# A Nanobody Against a Phage Recombination Protein, Contact by Contact

Consider a single arginine, halfway along a helix. It has a positive charge at its tip and a long, partly greasy stem, so it offers a partner two different things to hold. What should a binder place against it, and what should go around it?

The arginine belongs to a protein named Recombination, from an unclassified member of the Caudoviricetes, the tailed phages. The sequence used here may be only one domain of it. The binder is a nanobody, which meets its target mainly through three loops called CDR1, CDR2 and CDR3. Every structure and every verdict on binding below is calculated, not measured.

Target sequence: MKADDPRRYPTYDDATLKRVIDELNGRIVQLQKAKQRAKLPQMQSELHAMRMEYKRREGAAKRAKYNGQHTTNPNEAG

Starting nanobody: QVQLQESGGGLVQAGGSLRLSCAASGRSTVLVGMGWFRQAPGKEREFVTAILMFADRTNYADSVKGRFTISRDNAKNTAYLQMNSLKPEDTAVYYCAGILTTAISDIDMYDYWGQGTQVTVSS

Modelled complex:
């Protein structure tokens, strides 16, 4: 992962992050339709960061599921 | 649509304290940051303070550092502004605002605004 750690959204659970992604995307679409382009670059950069973090969380969940199914992972507690 | 509602404004003597609250509600209550802005009669609306909702990162205008403290309660989707050592020049309408990026000090990046609450500091 990149060193831009503050945009890992540590207090957001997965559902909250998804809702923020949806809200930001919807706002971007509204501004695009209104041809209000001044803040779009920062908003699009933020949306990209949110989606990258969400993908990172999905990948971690898939690896944890795989390791649990094959029982070779020493972190099966809990 | 996020809706913001301020509370806690009023009249207070110089040197006193007030605590403002801003609750987010509506169909969506998720925000990246919440901020407080103020506007005195005949002046431009100015940044006071803001906080990220996912981290303990805050910004303060120089004029309020050491006197004002912003905090958040994510379970209630609420930001708080503790204002201590109030001065007559702090008299203004205080606005809560919400933002969907980390540009929390930039007034032009805020998407959602409350109606404002009056704070009056008498000498």
């Amino acid at each position: 992962m990149k060193a831009d750690d503050p945009r890992r959204y540590p207090t957001y659970d997965d559902a909250t992050l998804k809702r923020v992604i949806d809200e930001l995307n919807g706002r971007i679409v509204q501004l695009q339709k209104a041809k209000q382009r001044a803040k779009l670059p920062q908003m699009q950069s933020e949306l990209h960061a949110m989606r990258m973090e969400y993908k990172r969380r999905e990948g971690a969940a898939k690896r944890a599921k795989y390791n649990g199914q094959h029982t070779t992972n020493p972190n099966e507690a809990g | 649509q996020v809706q913001l509602q301020e509370s806690g404004g009023g009249l207070v003597q110089a040197g006193g304290s007030l605590r403002l609250s801003c609750a987010a509600s509506g169909r969506s209550t998720v925000l990246v940051g919440m901020g407080w802005f103020r506007q005195a009669p005949g002046k431009e609306r100015e940044f006071v303070t803001a906080i990220l909702m996912f981290a303990d990162r805050t910004n303060y205008a120089d004029s309020v550092k050491g006197r004002f403290t912003i905090s958040r309660d994510n379970a209630k989707n609420t930001a708080y502004l503790q204002m201590n050592s109030l001065k007559p020049e702090d008299t203004a309408v205080y606005y809560c605002a919400g933002i969907l990026t980390t540009a929390i000090s930039d007034i032009d990046m805020y998407d959602y605004w409350g109606q404002g609450t009056q704070v009056t500091v008498s000498s």

Residues are numbered in order along each chain, not by an antibody scheme. The arginine is the target's R27. Around it on the helices lie T16, R19, V20, E23, L24, K39, Q42, M43 and E46, with T11 and Y12 on a nearby loop. In the starting model, the nanobody's L100 packs against the stem of R27, while its D111 forms salt bridges with R27 and K39. For each variant, try to guess the answer before reading on.

## CDR1 and CDR2 at the target's loop and first helix

What happens if two small changes are made together, T29S in CDR1 and D56P in CDR2?

Prediction: the pair is predicted to bind better than the starting design, and it becomes the working design. T29 had no steady contact with the target, and S29 only grazes T16, R19 and V20. Position 56 touches nothing steadily before or after. The neighbors shift more: the binder's R27 now forms a salt bridge with the target's E23, V30 trades V20 for E23, and the backbone hydrogen bond to T11 passes from M53 to F54. The contacts do not show which mutation deserves the credit.

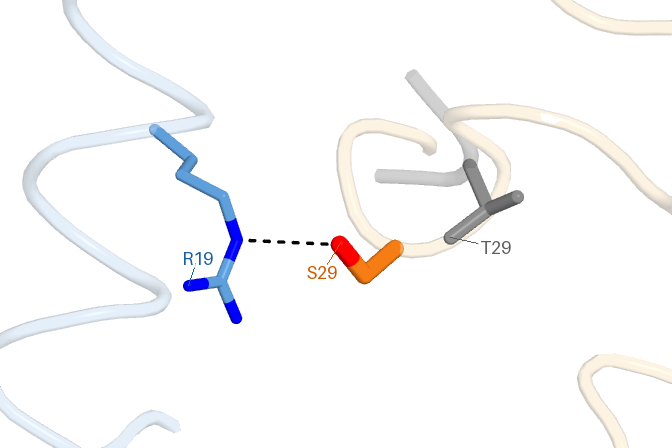
T29S in close-up, with the old side chain in gray, the new one in orange and the target's R19 in blue. Here and below, any dashes link polar atoms that lie close in one sampled model; some don't hold up in repeat predictions, and the text doesn't count them.

Now take two neighbors in CDR1. What if S29 becomes a large aromatic and V30 an acid, as S29W with V30D?

Prediction: this variant is computed to be strongly unfavorable, so S29 and V30 stay. In the working design V30 packs against the target's R19 and E23, while S29 makes only light contact. With both mutations, the model no longer settles on a dependable arrangement of the two proteins. One likely contribution is that aspartate gives up valine's greasy surface and brings a negative charge close to E23, which is also negative. The tryptophan's share cannot be separated.

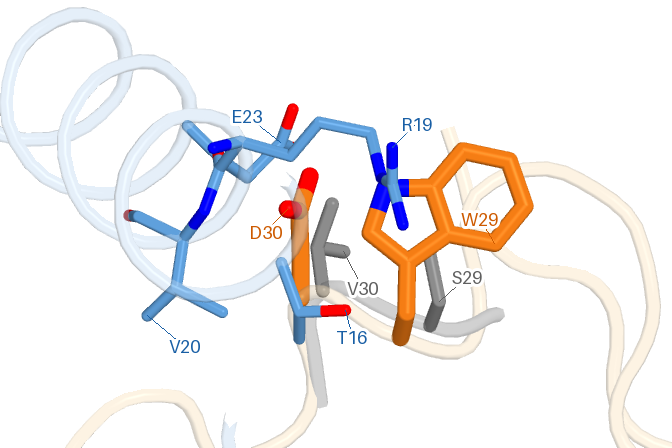
S29W and V30D laid onto the earlier design's pose, with the target's T16, R19, V20 and E23.

The binder's own R27, also in CDR1, is positively charged. Does it matter if lysine carries that charge instead, in R27K?

Prediction: the mutation is predicted to be neutral, and the working design keeps R27. That is instructive, because the salt bridge from R27 to the target's E23 disappears and K27 finds no steady partner. V30 moves from E23 back to V20, the backbone bond to T11 returns from F54 to M53, and T102 loses its packing on E46 while other contacts remain. Perhaps that salt bridge was worth little here.

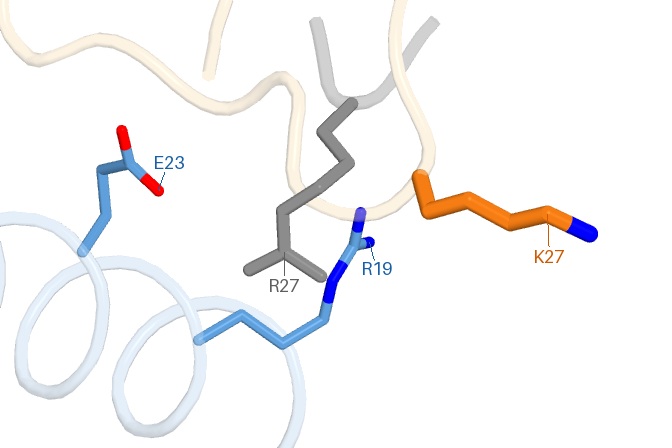
R27K in close-up, with the target's R19 and E23.

What does one extra hydroxyl do at each of two places, F54Y in CDR2 and A103S in CDR3?

Prediction: the variant is predicted to be severely harmful, and neither mutation is kept. Yet the contact list grows. Y54 keeps F54's packing on Y9, P10 and Y12, adds P6 and T11, and its side chain hydrogen-bonds to the backbone of P6. S103 gains a hydrogen bond to Q42, which A103 merely brushed. Nothing in these contacts explains the fall, a useful warning that more contacts need not mean a better prediction.

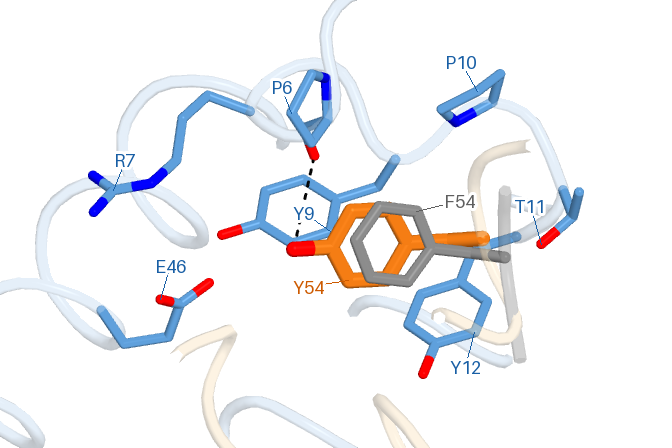
F54Y in close-up, with target residues including P6, Y9, P10, T11 and Y12.

## All three loops across the helices

Suppose S29 returns to threonine while a CDR3 threonine turns greasy: S29T with T101V. Is that a gain or a loss?

Prediction: this pair is computed to be favorable, and the working design now carries T29 and V101. T29 loses the faint contact that S29 had. V101 packs on the same two target residues as T101 did, M43 and E46. Elsewhere, V30 adds packing on V20, and the backbone of F54 bonds to the backbone of T11. The direct contacts at the two mutated positions offer no clear reason for the improvement.

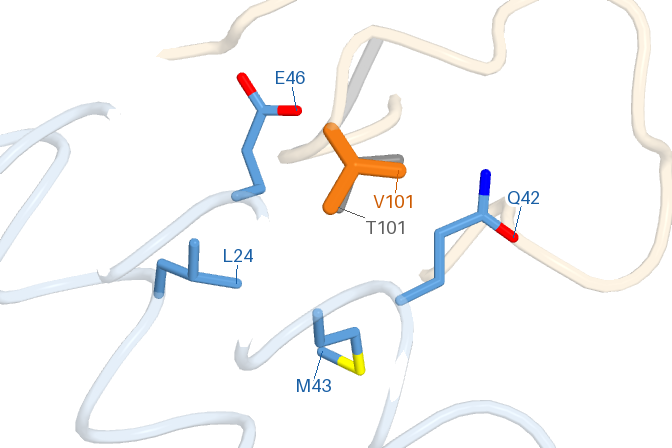
T101V in close-up, with the target's L24, Q42, M43 and E46.

How much room is there for large aromatics? Try M53W in CDR2 together with T102Y in CDR3.

Prediction: the variant is predicted to bind far worse, so M53 and T102 remain. M53 only skims T11 and Y12, but T102 is busy: it packs on E46 and hydrogen-bonds to it through both its side chain and its backbone. After the change, the model gives no trustworthy placement from which to read new contacts. The added bulk may not fit, though the pair does not reveal which position suffers more.

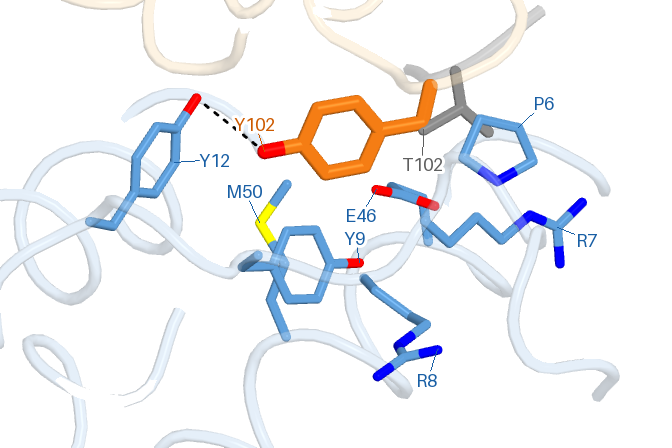
T102Y in close-up, with target residues including Y9, Y12, E46 and M50.

If valine is useful at position 30 in CDR1, would a larger greasy residue be more so? The variant is V30F, alone.

Prediction: the mutation is predicted to be highly deleterious, and V30 stays. Valine packs on the target's R19 and V20. Phenylalanine packs on R19 and E23 instead, so the greasy partner V20 is lost. Since this is a single change, the penalty belongs to position 30. The likely reason is size: the ring is greasy enough, but probably too large to sit where valine does.

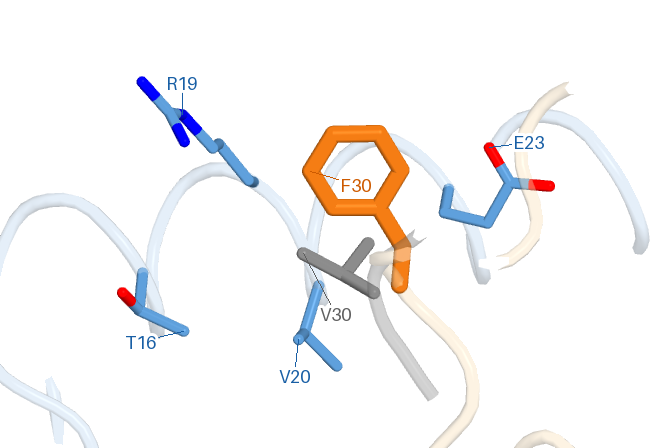
V30F in close-up, with the target's T16, R19, V20 and E23.

Near the target's K39, a negative charge sounds attractive. What if CDR3 takes M109E, along with V101T?

Prediction: this combination is computed to be very unfavorable, and the working design is unchanged. E109 does form a salt bridge with K39 and a hydrogen bond to Q42, where M109 had packed on both. But the nanobody now sits differently on the target, and T101 packs on Q42 rather than on M43 and E46. The new charge pairing apparently does not repay what the shift costs, although the two mutations cannot be judged separately.

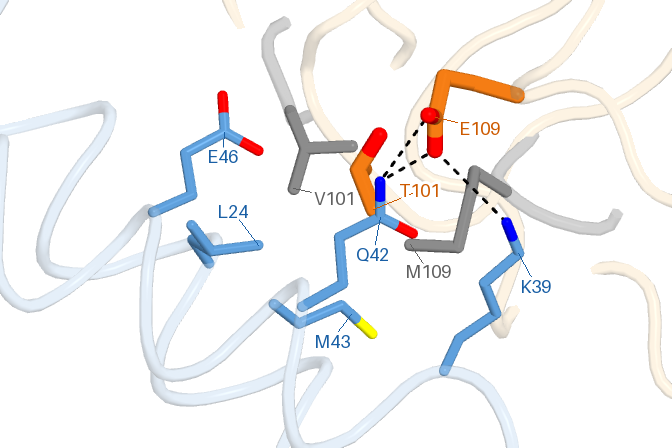
V101T and M109E in close-up, with the target's L24, K39, Q42, M43 and E46.

## The edge of CDR2 and the M43 and E46 patch

What if V101T is tried with a different partner, the CDR2 mutation L52M?

Prediction: the variant is predicted to be harmful, plainly though not drastically, and L52 and V101 are retained. T101 packs on M43 and E46 just as V101 did. M52 loses the slight touch that L52 had on the target's P6, while the backbone of Y110 gains a hydrogen bond to K39. These small differences do not account for the decline.

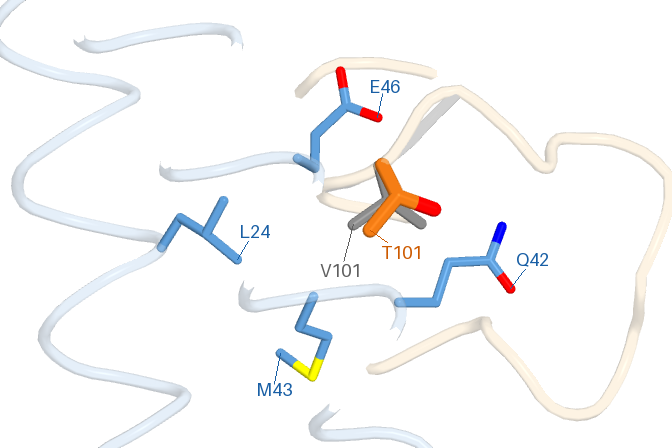
V101T in close-up, with the target's L24, Q42, M43 and E46.

Could aromatic rings improve two leucines at once, L52F in CDR2 and L100F in CDR3?

Prediction: the pair is predicted to bind far worse, and both leucines stay. F52 packs more firmly on P6 than L52 did. F100, however, keeps E23 and L24 but loses the target's R27, the arginine from the opening. V30 swaps R19 for Y12, F54 drops P10, and Y110 gains a backbone bond to K39. The larger ring at position 100 may simply fit less well beside R27, but the pairing leaves that uncertain.

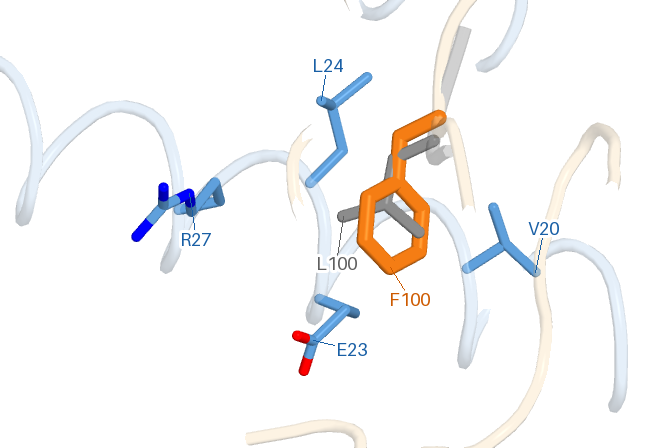
L100F in close-up, with the target's V20, E23, L24 and R27.

What if the edge of the interface becomes more polar, with R27K in CDR1 and L52Q in CDR2?

Prediction: this variant is predicted to be beneficial, and K27 and Q52 join the working design. By this stage the binder's R27 has no steady contact, and neither does K27. L52 grazed P6; Q52 grazes Y12. The larger changes are nearby: V32 now packs on V20, F54 on T16, and V101 on L24, while F54 leaves Y9 and P10 and L31 loses its backbone bond to Y12. R27K alone was neutral in an earlier background, which hints that L52Q matters more without proving it.

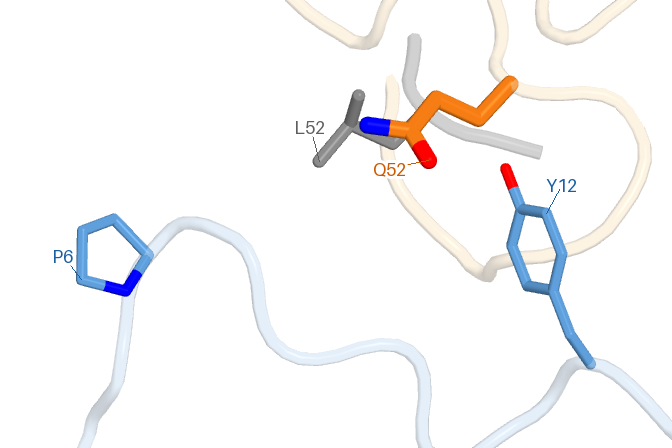
L52Q in close-up, with the target's P6 and Y12.

With those changes in place, what does V101T do entirely by itself?

Prediction: the mutation is computed to be favorable, and T101 enters the working design. It keeps the packing on M43 and E46 but gives up V101's contact with L24, while F54 gains packing on V20. Because nothing else changes, the improvement belongs to this position in this background. A threonine has both a small greasy part and a polar hydroxyl, which may suit a spot shared by a methionine and an acid, yet valine did well earlier in different company.

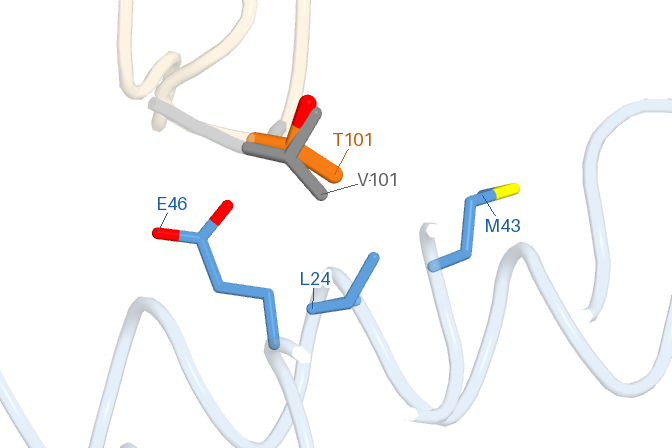
V101T in close-up, with the target's L24, M43 and E46.

## Around the target's R27, K39 and Q42

What follows if an acid in CDR3 is replaced by a base, D111R, while CDR2 loses a base through R57I?

Prediction: the variant is predicted to be extremely harmful, and D111 and R57 stay. R57 has no steady contact to lose. D111 packs on the target's R27 and makes salt bridges with both R27 and K39. No reliable arrangement emerges for the mutant. Charge offers a sensible inference: an arginine at 111 would face two positive residues where an aspartate had paired with them. R57I could still contribute.

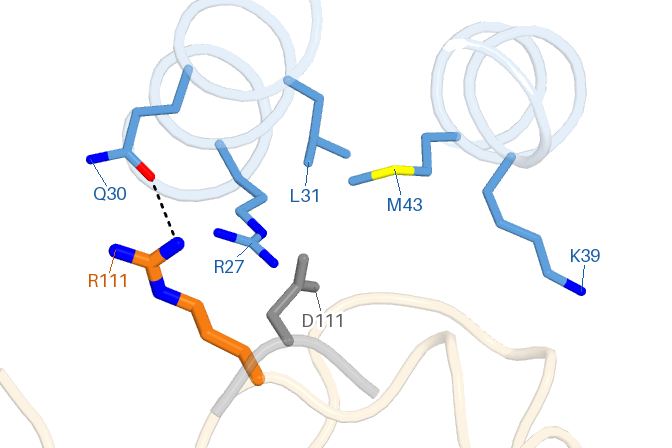
D111R in close-up, with the target's R27, Q30, L31, K39 and M43.

Does L100F fare differently when its companion is A55F in CDR2?

Prediction: the pair is computed to be strongly unfavorable, and the working design keeps A55 and L100. A55 barely meets T11, whereas L100 packs on E23, L24 and R27. With two phenylalanines, the model finds no settled pose, so there are no new contacts to interpret. Excess size is a plausible cause, though the share of each ring is unknown.

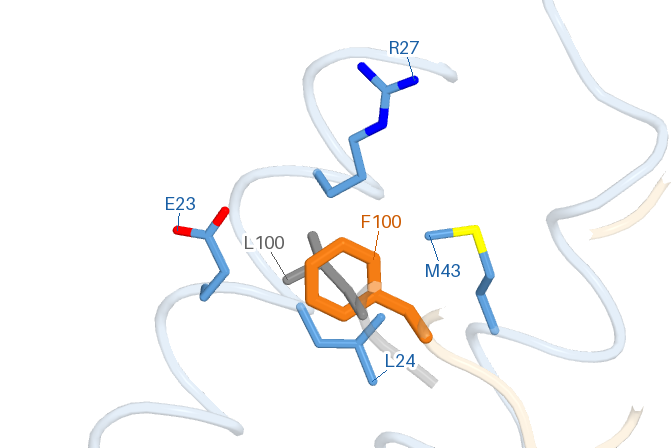
L100F in close-up, with the target's E23, L24, R27 and M43.

Can a small polar side chain replace the long one at position 109? The mutation M109S comes with T101V, both in CDR3.

Prediction: this variant is predicted to be severely deleterious, and T101 and M109 remain. V101 still packs on M43 and E46. S109 makes a hydrogen bond to Q42 but loses M109's packing on K39 and Q42, and F54 also loses V20. Serine is probably too short to cover the surface that methionine covers, although T101V may add to the harm.

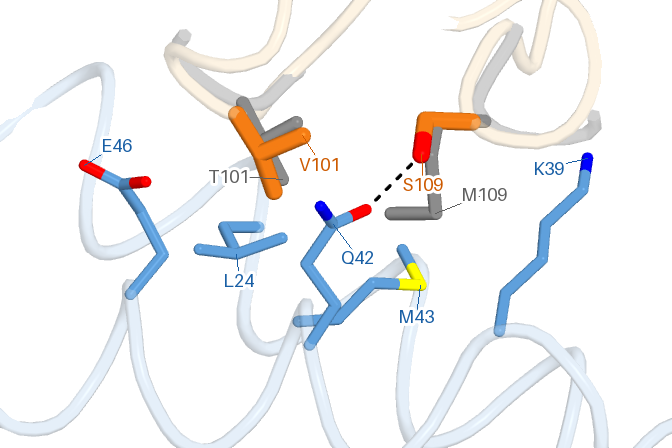
T101V and M109S in close-up, with the target's L24, K39, Q42, M43 and E46.

What if a serine in CDR1 grows into an asparagine and a CDR3 tyrosine loses its hydroxyl, as S28N with Y112F?

Prediction: the pair is predicted to be harmless, neither clearly better nor clearly worse, and it is not carried forward. S28 has a hydrogen bond to the target's E23, which N28 reduces to a glancing touch. Y112 only brushes R27, and F112 misses it. Meanwhile the backbone of T29 gains a hydrogen bond to R19. These small losses and gains may offset each other.

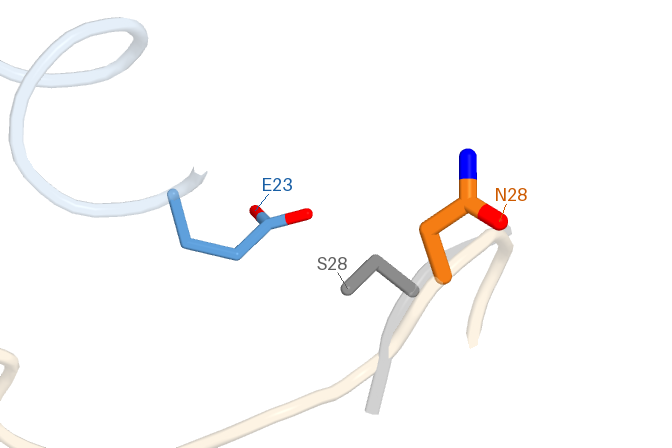
S28N in close-up, with the target's E23.

## CDR2, CDR1 and the T101 contact

What if the proline in CDR2 reverts to aspartate, P56D, while CDR3 takes T101V?

Prediction: the variant is predicted to bind far worse, leaving P56 and T101 in place. P56 lightly touches T11, and D56 does not. V101 even adds L24 to its packing on M43 and E46. Against that, V32 and F54 both lose V20. The loss of this greasy cluster may matter, but the contacts do not divide the blame between the two mutations.

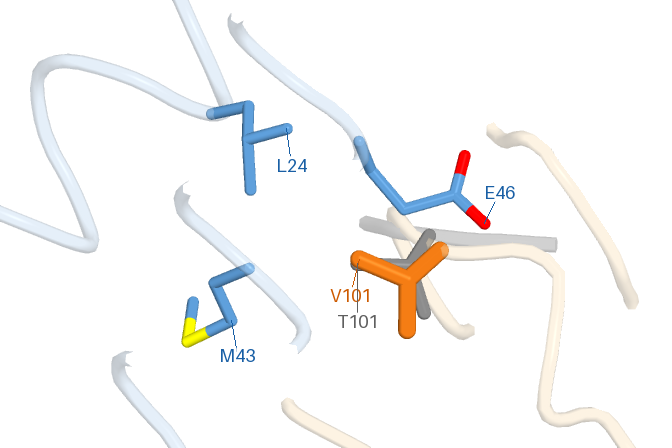
T101V in close-up, with the target's L24, M43 and E46.

Position 30 has a negative residue nearby, E23. Would a positive side chain there find a partner, in V30K?

Prediction: the mutation is computed to be very unfavorable, and V30 stays. V30 packs on R19, V20 and E23; K30 packs only on T16 and forms no salt bridge. V32 and F54 lose V20 as well, and F54 also loses T16. New contacts from L31 and M53 to Y12, and from F54 to Y9, do not make up for it. A charged side chain is probably a poor substitute for valine beside V20 and the positive R19.

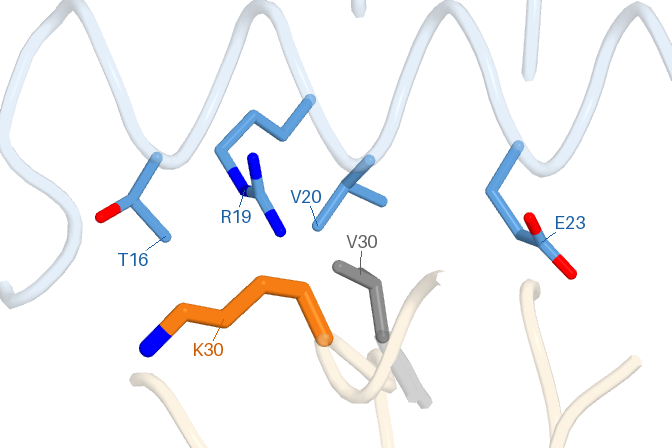
V30K in close-up, with the target's T16, R19, V20 and E23.

How much can a single methyl group matter? T101S removes one from CDR3 and keeps the hydroxyl.

Prediction: the mutation is predicted to be profoundly harmful, and T101 is retained. Threonine packs on M43 and E46, while the serine variant yields no dependable pose. The lost greasy surface is a reasonable suspect, but the size of the drop is larger than so small a change would lead one to expect.

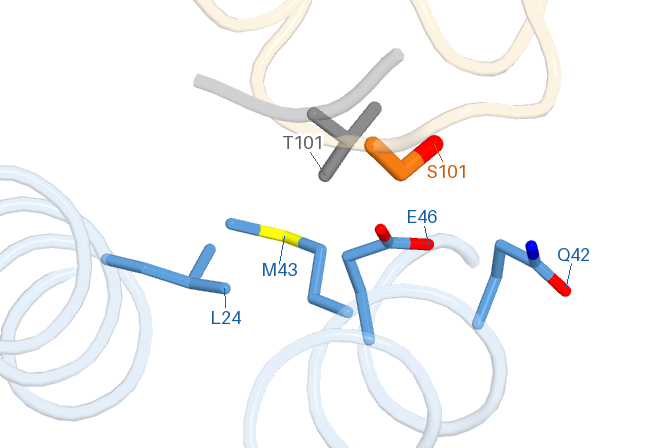
T101S in close-up, with the target's L24, Q42, M43 and E46.

## The design that comes through

The best design overall is the working design that took in V101T. It differs from the start by R27K, L52Q and D56P, since positions 29 and 101 have both returned to threonine. It is predicted to bind far better than the starting nanobody.

Final nanobody: QVQLQESGGGLVQAGGSLRLSCAASGKSTVLVGMGWFRQAPGKEREFVTAIQMFAPRTNYADSVKGRFTISRDNAKNTAYLQMNSLKPEDTAVYYCAGILTTAISDIDMYDYWGQGTQVTVSS

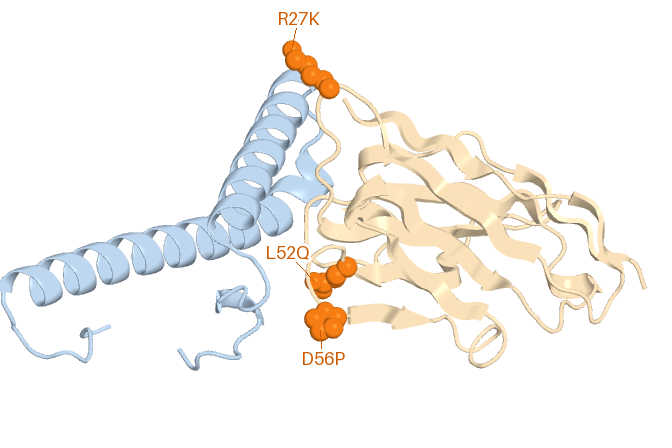
The whole final complex, with the target in pale blue, the binder in pale orange and the side chains that differ from the start as orange spheres.

## What this target wants from a binder

Return to the arginine. In the final model, the nanobody's L100 packs on the target's R27, L24 and E23, while D111 pairs with R27 and K39. The predictions favor keeping both: a medium-sized greasy residue at 100 and an acid at 111. Phenylalanine at 100 and arginine at 111 fared badly, but always alongside another mutation, so these lessons are likely rather than isolated.

The clearest lesson is at position 30. The predictions favor a compact, greasy valine against R19, V20 and E23. Phenylalanine and lysine each failed there alone, and aspartate failed in a pair. Bulk and charge are both best avoided.

At 101, they favor threonine against M43 and E46 in the final background. Serine alone is predicted to be much worse. Valine is less simple: it was part of one improvement, but it lost to threonine in the direct comparison that followed R27K and L52Q.

Next to it, T102 bonds to and packs on E46, and M109 covers K39 and Q42. The predictions favor a small polar residue at the first and a long greasy one at the second. Tyrosine at 102, and glutamate or serine at 109, all did poorly, though only in combinations. F54 rests on Y12, T16 and V20, and adding a hydroxyl there is not supported, with the same caution.

The edge is more forgiving in places. Lysine replaces arginine at the binder's 27 without a predicted cost, and S28N with Y112F is neutral. Glutamine at 52 and proline at 56 arrived in favorable pairs, so their own shares remain open. Taken together, the predictions favor a snug greasy core beside V20 and L24, an acid facing R27 and K39, and restraint with large aromatics.